Shaping an antibody Fv against an ACB domain

The target is an ACB domain-containing protein from Eumetazoa, possibly a single domain of it: MEEEFKSAVDKINNLASKPSNEDLLEIYGLYKQATVGDCNTDRPGFFDQKNRAKWDSWNSKKGMSTEEAKQAYIKKANSL

The starting binder is an antibody Fv: VH: EVKLQESGGGLVQPGGSLKLSCATSGFDFDDYVMYWVRQTPEKRLEWVAYIGMFDIVTYYPDTVKGRFTISRDNAKNTLYLQMSRLKSEDTAMYYCARIPLLYAMDYWGQGTTVTVSS VL: DIVLTQSPSSLSASLGDTITITCHASQNNLLASSWYQQKPGNIPKLLIYKASTLHTGVPSRFSGSGSGTGFTLTISSLQPEDIATYYCQQGYSGRTTFGGGTKLEIK

Co-folded model of the target and the binder:
Amino acid sequence: MEEEFKSAVDKINNLASKPSNEDLLEIYGLYKQATVGDCNTDRPGFFDQKNRAKWDSWNSKKGMSTEEAKQAYIKKANSL
Amino acid sequence: EVKLQESGGGLVQPGGSLKLSCATSGFDFDDYVMYWVRQTPEKRLEWVAYIGMFDIVTYYPDTVKGRFTISRDNAKNTLYLQMSRLKSEDTAMYYCARIPLLYAMDYWGQGTTVTVSS
Amino acid sequence: DIVLTQSPSSLSASLGDTITITCHASQNNLLASSWYQQKPGNIPKLLIYKASTLHTGVPSRFSGSGSGTGFTLTISSLQPEDIATYYCQQGYSGRTTFGGGTKLEIK
Repeated sequence: MEEEFKSAVDKINNLASKPSNEDLLEIYGLYKQATVGDCNTDRPGFFDQKNRAKWDSWNSKKGMSTEEAKQAYIKKANSL
Repeated sequence: EVKLQESGGGLVQPGGSLKLSCATSGFDFDDYVMYWVRQTPEKRLEWVAYIGMFDIVTYYPDTVKGRFTISRDNAKNTLYLQMSRLKSEDTAMYYCARIPLLYAMDYWGQGTTVTVSS
Repeated sequence: DIVLTQSPSSLSASLGDTITITCHASQNNLLASSWYQQKPGNIPKLLIYKASTLHTGVPSRFSGSGSGTGFTLTISSLQPEDIATYYCQQGYSGRTTFGGGTKLEIK
């Protein structure tokens, strides 16, 4: 699992074309859930829309176990 | 406007340490793989560190592995290179560069000079 | 690791000429192959990526091609501002290598 997760992270860094912003947000949220766990920070301020979207993606994964998040990350990375 | 600006270079004796910074603006730093690349006095370009979009994946050439550490602070839009146990062959202009895809370095900083001399 | 052999190391040409610079790689990874221009006193600039795709703002007299482990940069209708050193580059598995460079001069 851990080796497969690291391989999937490396795959995302070397894609032939840039993923959509929606896909990058999903990948970010799954990554944070997999490596940190449940979102534990305050939502960024209204004028910081970039970081709010990233935070929202991470916070939406709340309750997903580390192992579930790694599996979901691997599946998403392979679909790209 | 995309900007990258390195700082922290200088003159240091062999065995010394330096920490380089690369301040970025004008783009979403989190979405880019980043490299440190150096240019020797002989004008050769050499890669010295790679960091993925999220700071878990790093790579180094054997020439610097164990001596250099790349890191990033995505909240500050800043890339770092910690250099330790510096050698005379580490003397170079050090650039940071961003990679949108497939190792293509589309923007480079202006560089910061590191001189290692006894 | 990637071995990248760039030739020639220097080249002298006349205005209006067409010139070609060649890189041979130890492996076929054309999608991760790029060309850079470094004018005297300046930082490197990306010209071509994915072996043949022109970066935004690069004049159409620059072109790239590749087949197998070889890829080339061609400059047609050589202009005075093309005086520079040119570098090829190829990446693989987070690692990358630059060619030794080609210094282009106008005779």

HC and LC denote the binder's heavy and light chains, each numbered sequentially. All structures and outcomes here are computed predictions, untested by experiment.

The site is mostly helical, with a loop from target Leu15 to Lys18. At the start, HC Phe54 rests against target Ile27, Tyr28 and Tyr31, while HC Met53 covers target Ile12 and Asn13. HC Asp28 and Asp30 form salt bridges with target Lys50 and Lys54, respectively, and HC Leu102 meets the loop. Each mutant is built on the running best, initially this design, and compared with it.

1. True or false: HC p.Val33Ile + p.Phe54Ala + p.Ile56Val + p.Tyr59Leu would favor binding. Prediction: false, it would strongly disfavor binding. The mutant cannot be placed reliably on the target, so its contacts are unknown. Alanine lacks the ring that HC Phe54 sets against target Ile27, Tyr28 and Tyr31, and leucine cannot reproduce the hydrogen bond from HC Tyr59 to target Asp10. Either loss could matter.

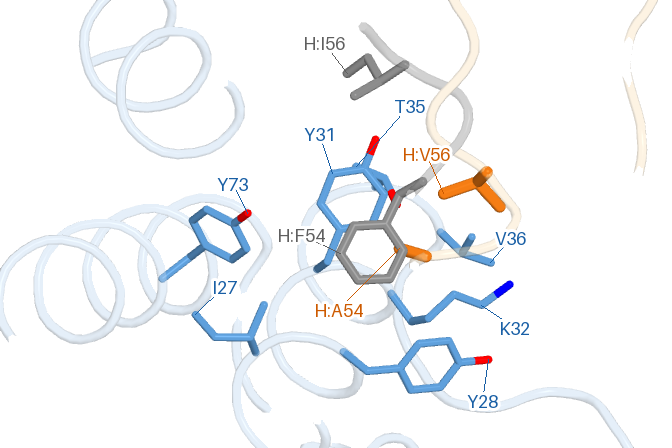
HC p.Phe54Ala + p.Ile56Val near target Ile27, Tyr28 and Tyr31, with old side chains gray, new ones orange and target residues blue. These views use one predicted model apiece and draw its polar contacts as dashes; a bond that most other predictions lack is treated as absent in the text.

2. Is HC p.Val33Thr + p.Tyr50His + p.Tyr59Phe + p.Leu101Tyr an upgrade for binding? Prediction: no, a downgrade. No dependable binding arrangement emerges. Phenylalanine drops the hydroxyl that HC Tyr59 offers target Asp10, and threonine adds polarity where HC Val33 leans on target Asn13. HC Tyr50 and Leu101 only graze the target beforehand, but their replacements may contribute too.

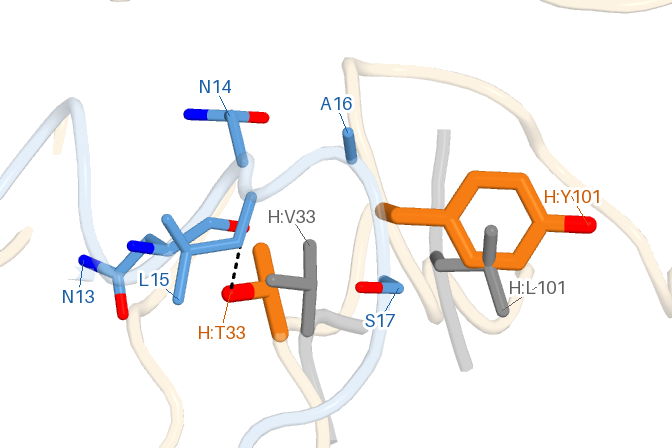
HC p.Leu101Tyr + p.Val33Thr beside target Asn13 through Ser17.

3. Does HC p.Ile56Trp impair binding? Prediction: yes, binding is impaired. HC Ile56 fits against target Val9 and Tyr31, whereas the tryptophan mutant's placement is uncertain. The much larger indole may be hard to accommodate with the surrounding residues as they are.

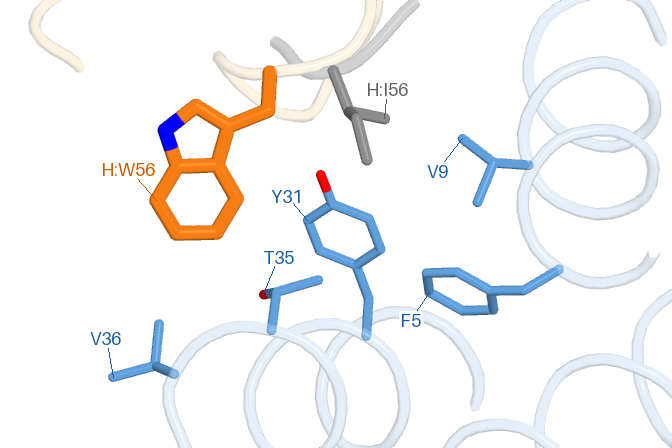
HC p.Ile56Trp with target Phe5, Val9 and Tyr31.

4. What is the expected affinity change for HC p.Asp31Phe + p.Ile56Trp + p.Val57Pro + LC p.Ser93Arg? Prediction: a large increase, making this the running best. Where HC Asp31 only brushes target Lys54, phenylalanine lies against target Leu24, Tyr28 and Lys54, plausibly burying nonpolar surface. HC Trp56 keeps target Val9 and trades Tyr31 for Lys6, while HC Pro57 largely gives up valine's contact with target Val9. LC position 93 has no stable partner before or after. New hydrogen bonds join HC Tyr59 to target Lys6 and LC Lys50 to the target Ala16 backbone. Since tryptophan alone hurts, its companions probably accommodate it or outweigh its cost.

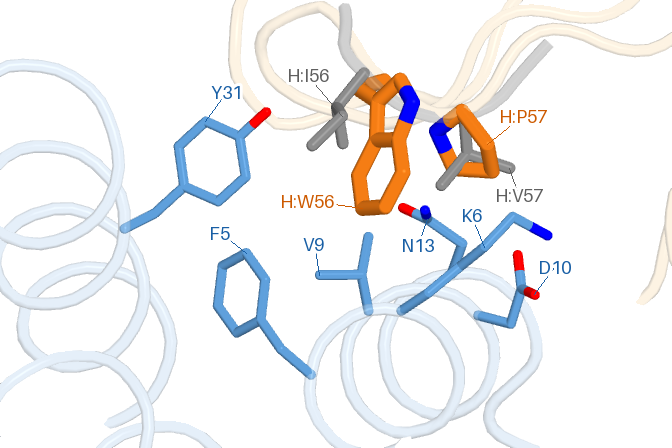
HC p.Ile56Trp + p.Val57Pro with target Phe5, Lys6, Val9 and Asp10.

5. Does HC p.Phe31His + p.Tyr50Arg + p.Tyr59Trp + p.Leu102Val weaken or strengthen the binder's grip? Prediction: it weakens it greatly. HC His31 retains only target Leu24, HC Trp59 loses the hydrogen bonds to target Lys6 and Asp10, and the shorter HC Val102 scarcely reaches target Leu15 and Ala16. HC Arg50 gains hydrogen bonds to target Asn14 and the Asn13 backbone, apparently too little compensation.

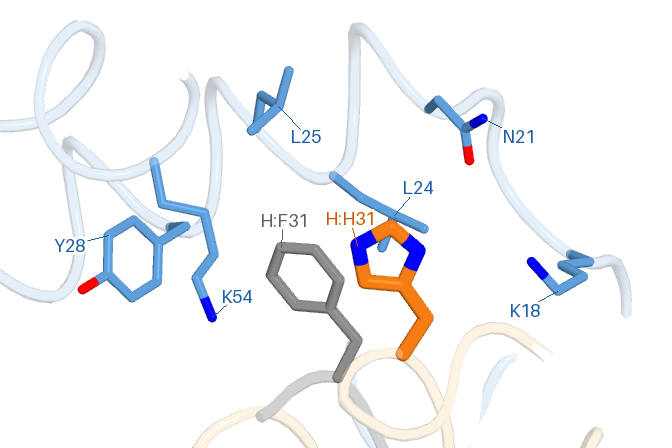
HC p.Phe31His with target Leu24, Tyr28 and Lys54.

6. Does the HC p.Asp28Lys + p.Asp30Ser + p.Tyr50Leu + p.Phe54Glu mutant bind less or more avidly? Prediction: far less avidly. Its position on the target is unresolved. In the running best, HC Asp28 and Asp30 both pair with target Lys54, so removing them and adding a lysine could turn attraction into repulsion. Glutamate also seems ill suited to the hydrophobic patch under HC Phe54.

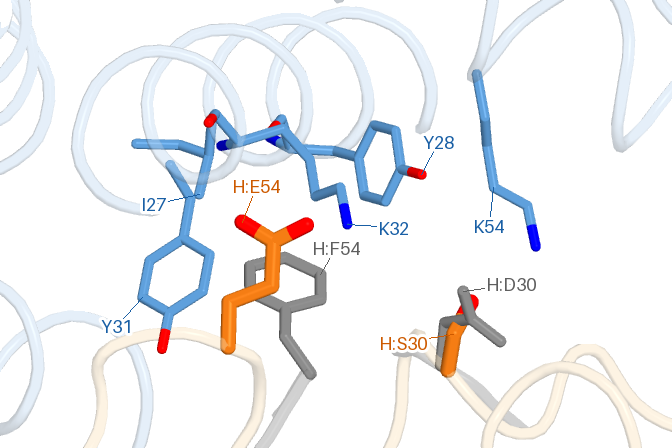
HC p.Phe54Glu + p.Asp30Ser, overlaid on the earlier design's pose, with target Ile27, Tyr28, Tyr31 and Lys54.

7. True or false: HC p.Asp28Asn + p.Asp30Glu + p.Met53Arg + p.Tyr103Gly would favor binding. Prediction: false, it would disfavor binding sharply. The salt bridges to target Lys54 vanish, with HC Glu30 pairing with target Lys18 instead. HC Arg53 adds hydrogen bonds to the target backbone but abandons methionine's packing against target Ile12, and HC Gly103 has no side chain to hold target Asn14. The new polar contacts seem a poor trade.

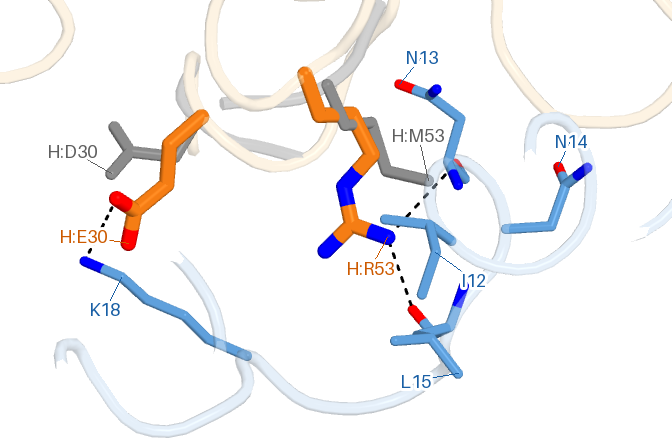
HC p.Met53Arg + p.Asp30Glu near target Ile12, Asn13 and Lys18, with the old binder overlaid on the new pose.

8. Is HC p.Asp30Tyr + p.Tyr32Glu + p.Gly52Gln + p.Leu102Phe an upgrade over the running best? Prediction: no, a major downgrade. There is no trustworthy pose to inspect. Tyrosine cannot supply the charge that HC Asp30 presents to target Lys54. Extra bulk might also crowd target Asn13, beside HC Gly52, or target Leu15 and Ala16, beside HC Leu102.

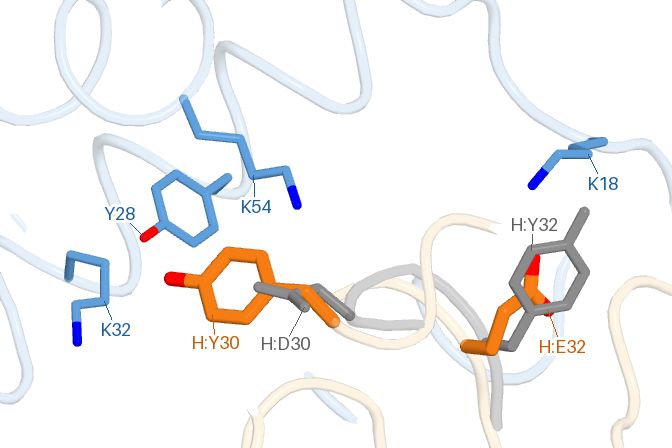
HC p.Asp30Tyr + p.Tyr32Glu, overlaid on the earlier design's pose, with target Lys18, Tyr28 and Lys54.

9. Does HC p.Tyr32Trp + p.Tyr59Phe impair binding? Prediction: yes, severely. HC position 32 just skims target Lys18 with either ring. HC Phe59, lacking a hydroxyl, loses tyrosine's hydrogen bonds to target Lys6 and Asp10. That is the more visible explanation, although neither replacement is tested alone.

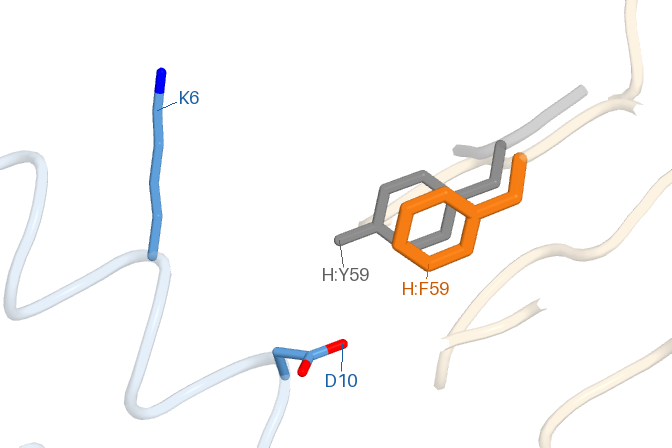
HC p.Tyr59Phe with target Lys6 and Asp10.

10. What affinity change is expected for HC p.Asp28Asn + p.Trp56Phe + p.Tyr103Asn + LC p.Ala32Ser? Prediction: none to speak of, so the running best stays. HC Asn28 swaps a salt bridge for a hydrogen bond to target Lys54, and HC Phe56 still covers target Lys6 and Val9. HC Asn103 lets go of target Asn14, while LC position 32 remains without a steady partner. Gains elsewhere, including a salt bridge from LC Arg93 to target Asp10, may balance the losses.

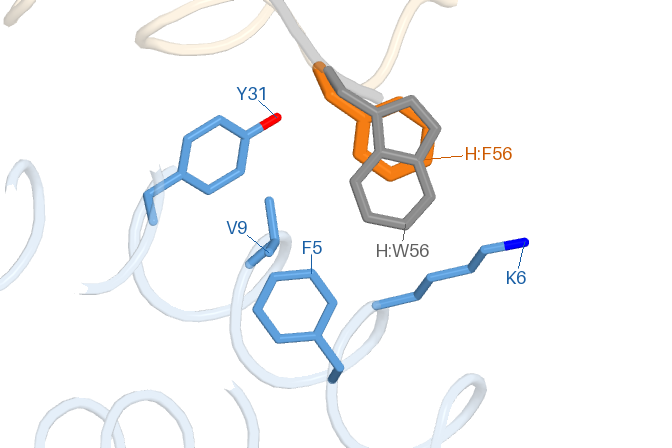
HC p.Trp56Phe with target Phe5, Lys6, Val9 and Tyr31.

11. Does HC p.Met53Arg loosen or tighten the grip on the target? Prediction: it loosens it. Arginine preserves the contacts with target Asn13, but hydrogen-bonds to the backbone of target Ile12 where methionine packs against that residue. This isolated replacement suggests that a flexible, nonpolar side chain suits the spot better than a charge that is costly to take out of water.

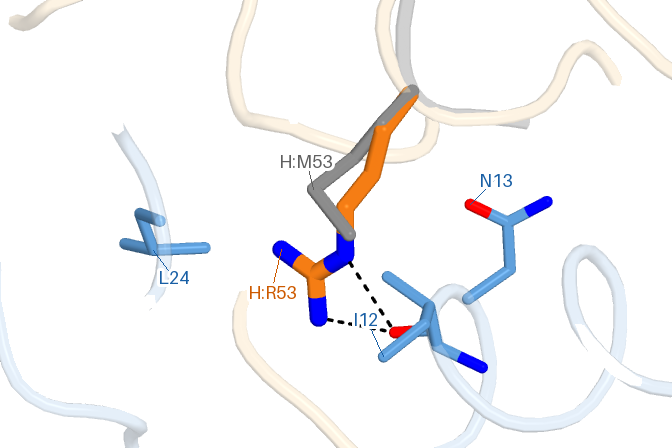
HC p.Met53Arg with target Ile12, Asn13 and Leu24.

12. Does the HC p.Asp28Asn + p.Tyr32Phe + p.Val33Pro + p.Trp56Phe mutant bind more or less avidly? Prediction: less avidly. HC Asn28 and Phe56 behave much as in mutant 10, HC Phe32 settles against target Lys18, and HC Pro33 keeps valine's contact with target Asn13. HC Tyr59 loses its bond to target Lys6, but that also happens in mutant 10. The contacts leave the decline unexplained; proline might strain the loop.

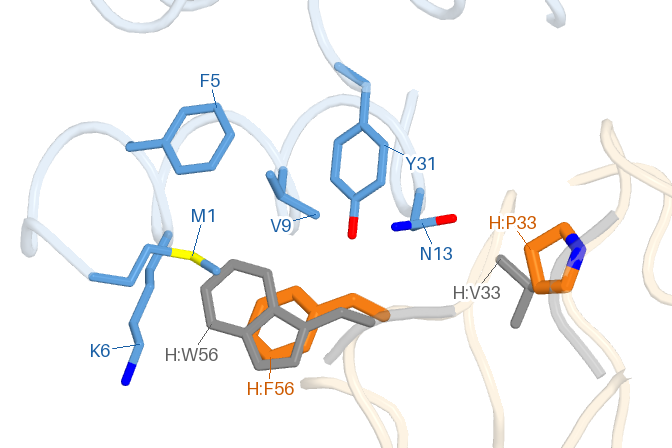
HC p.Trp56Phe + p.Val33Pro with target Lys6, Val9 and Asn13.

13. True or false: HC p.Asp30Ser + p.Tyr103Trp would favor binding. Prediction: false, it would disfavor binding. HC Ser30 reduces the salt bridge with target Lys54 to a hydrogen bond. HC Trp103 still touches target Asn14 but no longer hydrogen-bonds to it, and LC Lys50 loses its bond to target Ala16. Together, these poorer polar contacts may explain the result.

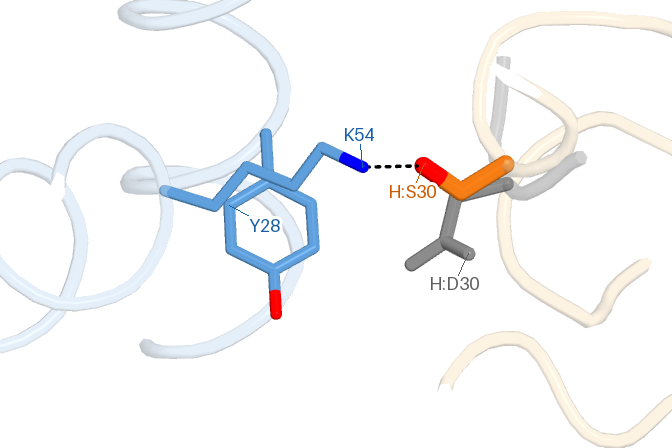
HC p.Asp30Ser with target Tyr28 and Lys54.

14. Is HC p.Pro100Leu + p.Met105Leu an upgrade for binding? Prediction: yes, and it becomes the running best. Neither position contacts the target consistently, before or after. Elsewhere, HC Tyr32 gains a hydrogen bond to target Lys18, while HC Tyr59 loses its bond to target Lys6. The benefit is probably indirect, perhaps through the shape of CDR-H3, the binding loop that holds both replacements.

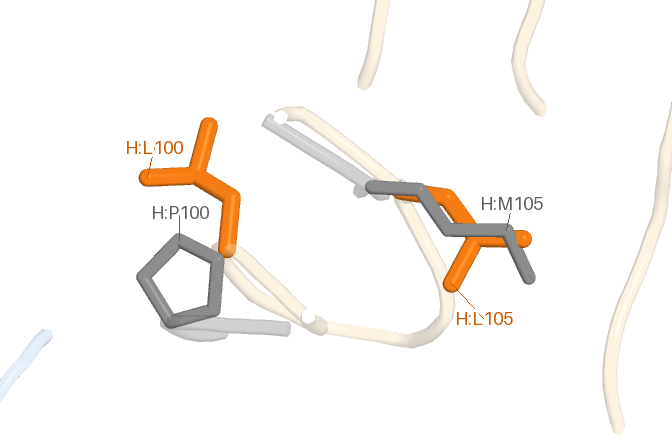
HC p.Pro100Leu + p.Met105Leu, with no target residue near enough to draw.

15. Does HC p.Ile99Gln impair binding? Prediction: no, it improves binding and is carried forward. HC Ile99 makes no lasting contact, whereas glutamine hydrogen-bonds to the backbone of target Asn13. Its amide plausibly satisfies a polar group that isoleucine cannot. HC Tyr59 also gains packing against target Asp10, though HC Tyr103 loses its hydrogen bond to target Asn14.

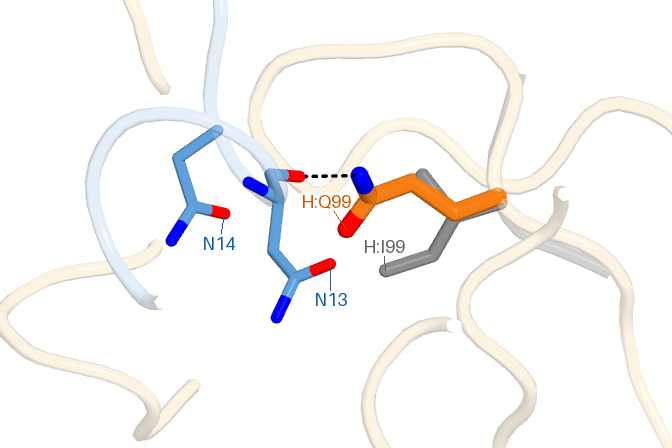
HC p.Ile99Gln with target Asn13 and Asn14.

16. What is the expected affinity change for HC p.Asp30Tyr + p.Gly52Lys? Prediction: a large decrease. The mutant finds no convincing placement. Tyrosine removes the charge pairing HC Asp30 with target Lys54, and lysine demands room where HC Gly52 lies close to target Asn13. As in mutant 8, both positions change together, so their effects cannot be separated.

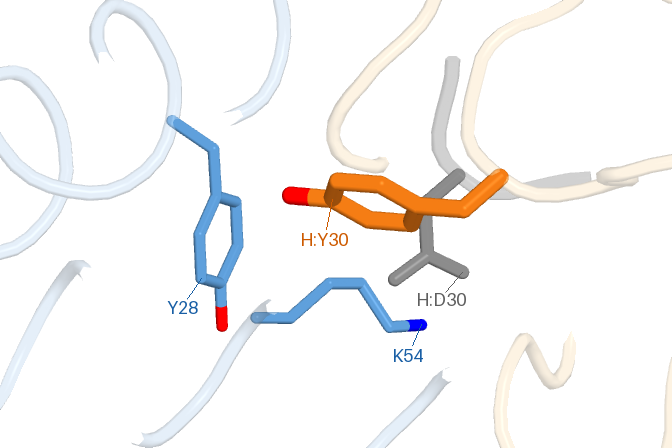
HC p.Asp30Tyr with target Tyr28 and Lys54.

17. Does HC p.Asp30Ala + p.Asp55Asn weaken or strengthen the grip? Prediction: it weakens it considerably. HC Ala30 touches target Lys54 without a salt bridge, and HC Asn55 loses aspartate's hydrogen bond to target Tyr31. Packing also shifts, growing at target Lys18, Leu25 and Lys50 while receding from Phe5, Lys6 and Asp10. The aspartates may help hold the binder's orientation.

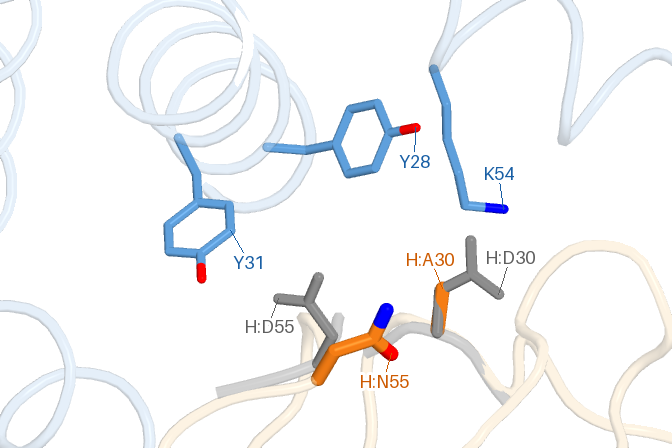
HC p.Asp30Ala + p.Asp55Asn with target Tyr28, Tyr31 and Lys54.

The overall best is mutant 15, which combines HC p.Asp31Phe + p.Ile56Trp + p.Val57Pro + p.Ile99Gln + p.Pro100Leu + p.Met105Leu + LC p.Ser93Arg. It is predicted to bind far better than the starting design, and its interface is modelled with confidence.

Its sequence is: VH: EVKLQESGGGLVQPGGSLKLSCATSGFDFDFYVMYWVRQTPEKRLEWVAYIGMFDWPTYYPDTVKGRFTISRDNAKNTLYLQMSRLKSEDTAMYYCARQLLLYALDYWGQGTTVTVSS VL: DIVLTQSPSSLSASLGDTITITCHASQNNLLASSWYQQKPGNIPKLLIYKASTLHTGVPSRFSGSGSGTGFTLTISSLQPEDIATYYCQQGYRGRTTFGGGTKLEIK

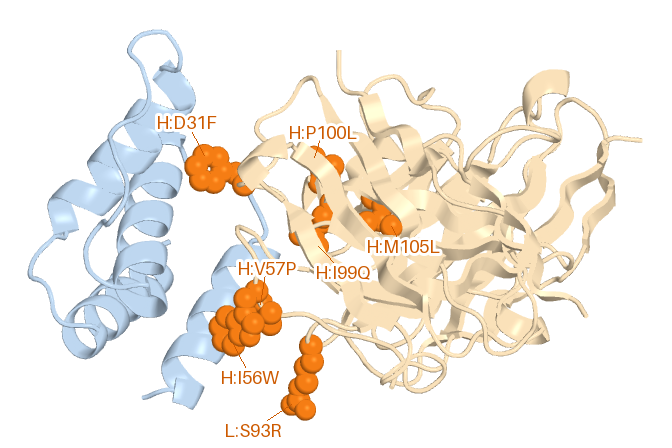
The final complex, with the target pale blue, the binder pale orange and side chains that differ from the start as orange spheres.

What does this target want from a binder? The predictions favor broad nonpolar coverage of its helices: HC Phe31 on target Leu24 and Tyr28, HC Phe54 on target Ile27, Tyr28 and Tyr31, and HC Met53 on target Ile12. An aromatic ring at HC 56 covers target Lys6 and Val9, although tryptophan there succeeds only in company. HC Leu101 and Leu102 cover the target's loop.

Around that packing, they favor specific polar partners: HC Asp30 for target Lys54, HC Asp55 for target Tyr31, the HC Tyr59 hydroxyl for target Asp10, and HC Gln99 for the target Asn13 backbone. Of these, only the glutamine is tested alone. HC 28 and 103 appear more tolerant, and leucines at HC 100 and 105 help as a pair without steady target contact.

The predictions argue against arginine at HC 53 and, on the evidence of combined replacements, against losing the ring at HC 54, dropping the hydroxyl at HC 59 or enlarging HC Gly52. Every mutant that gives up HC Asp30, even for glutamate, is predicted to bind less well.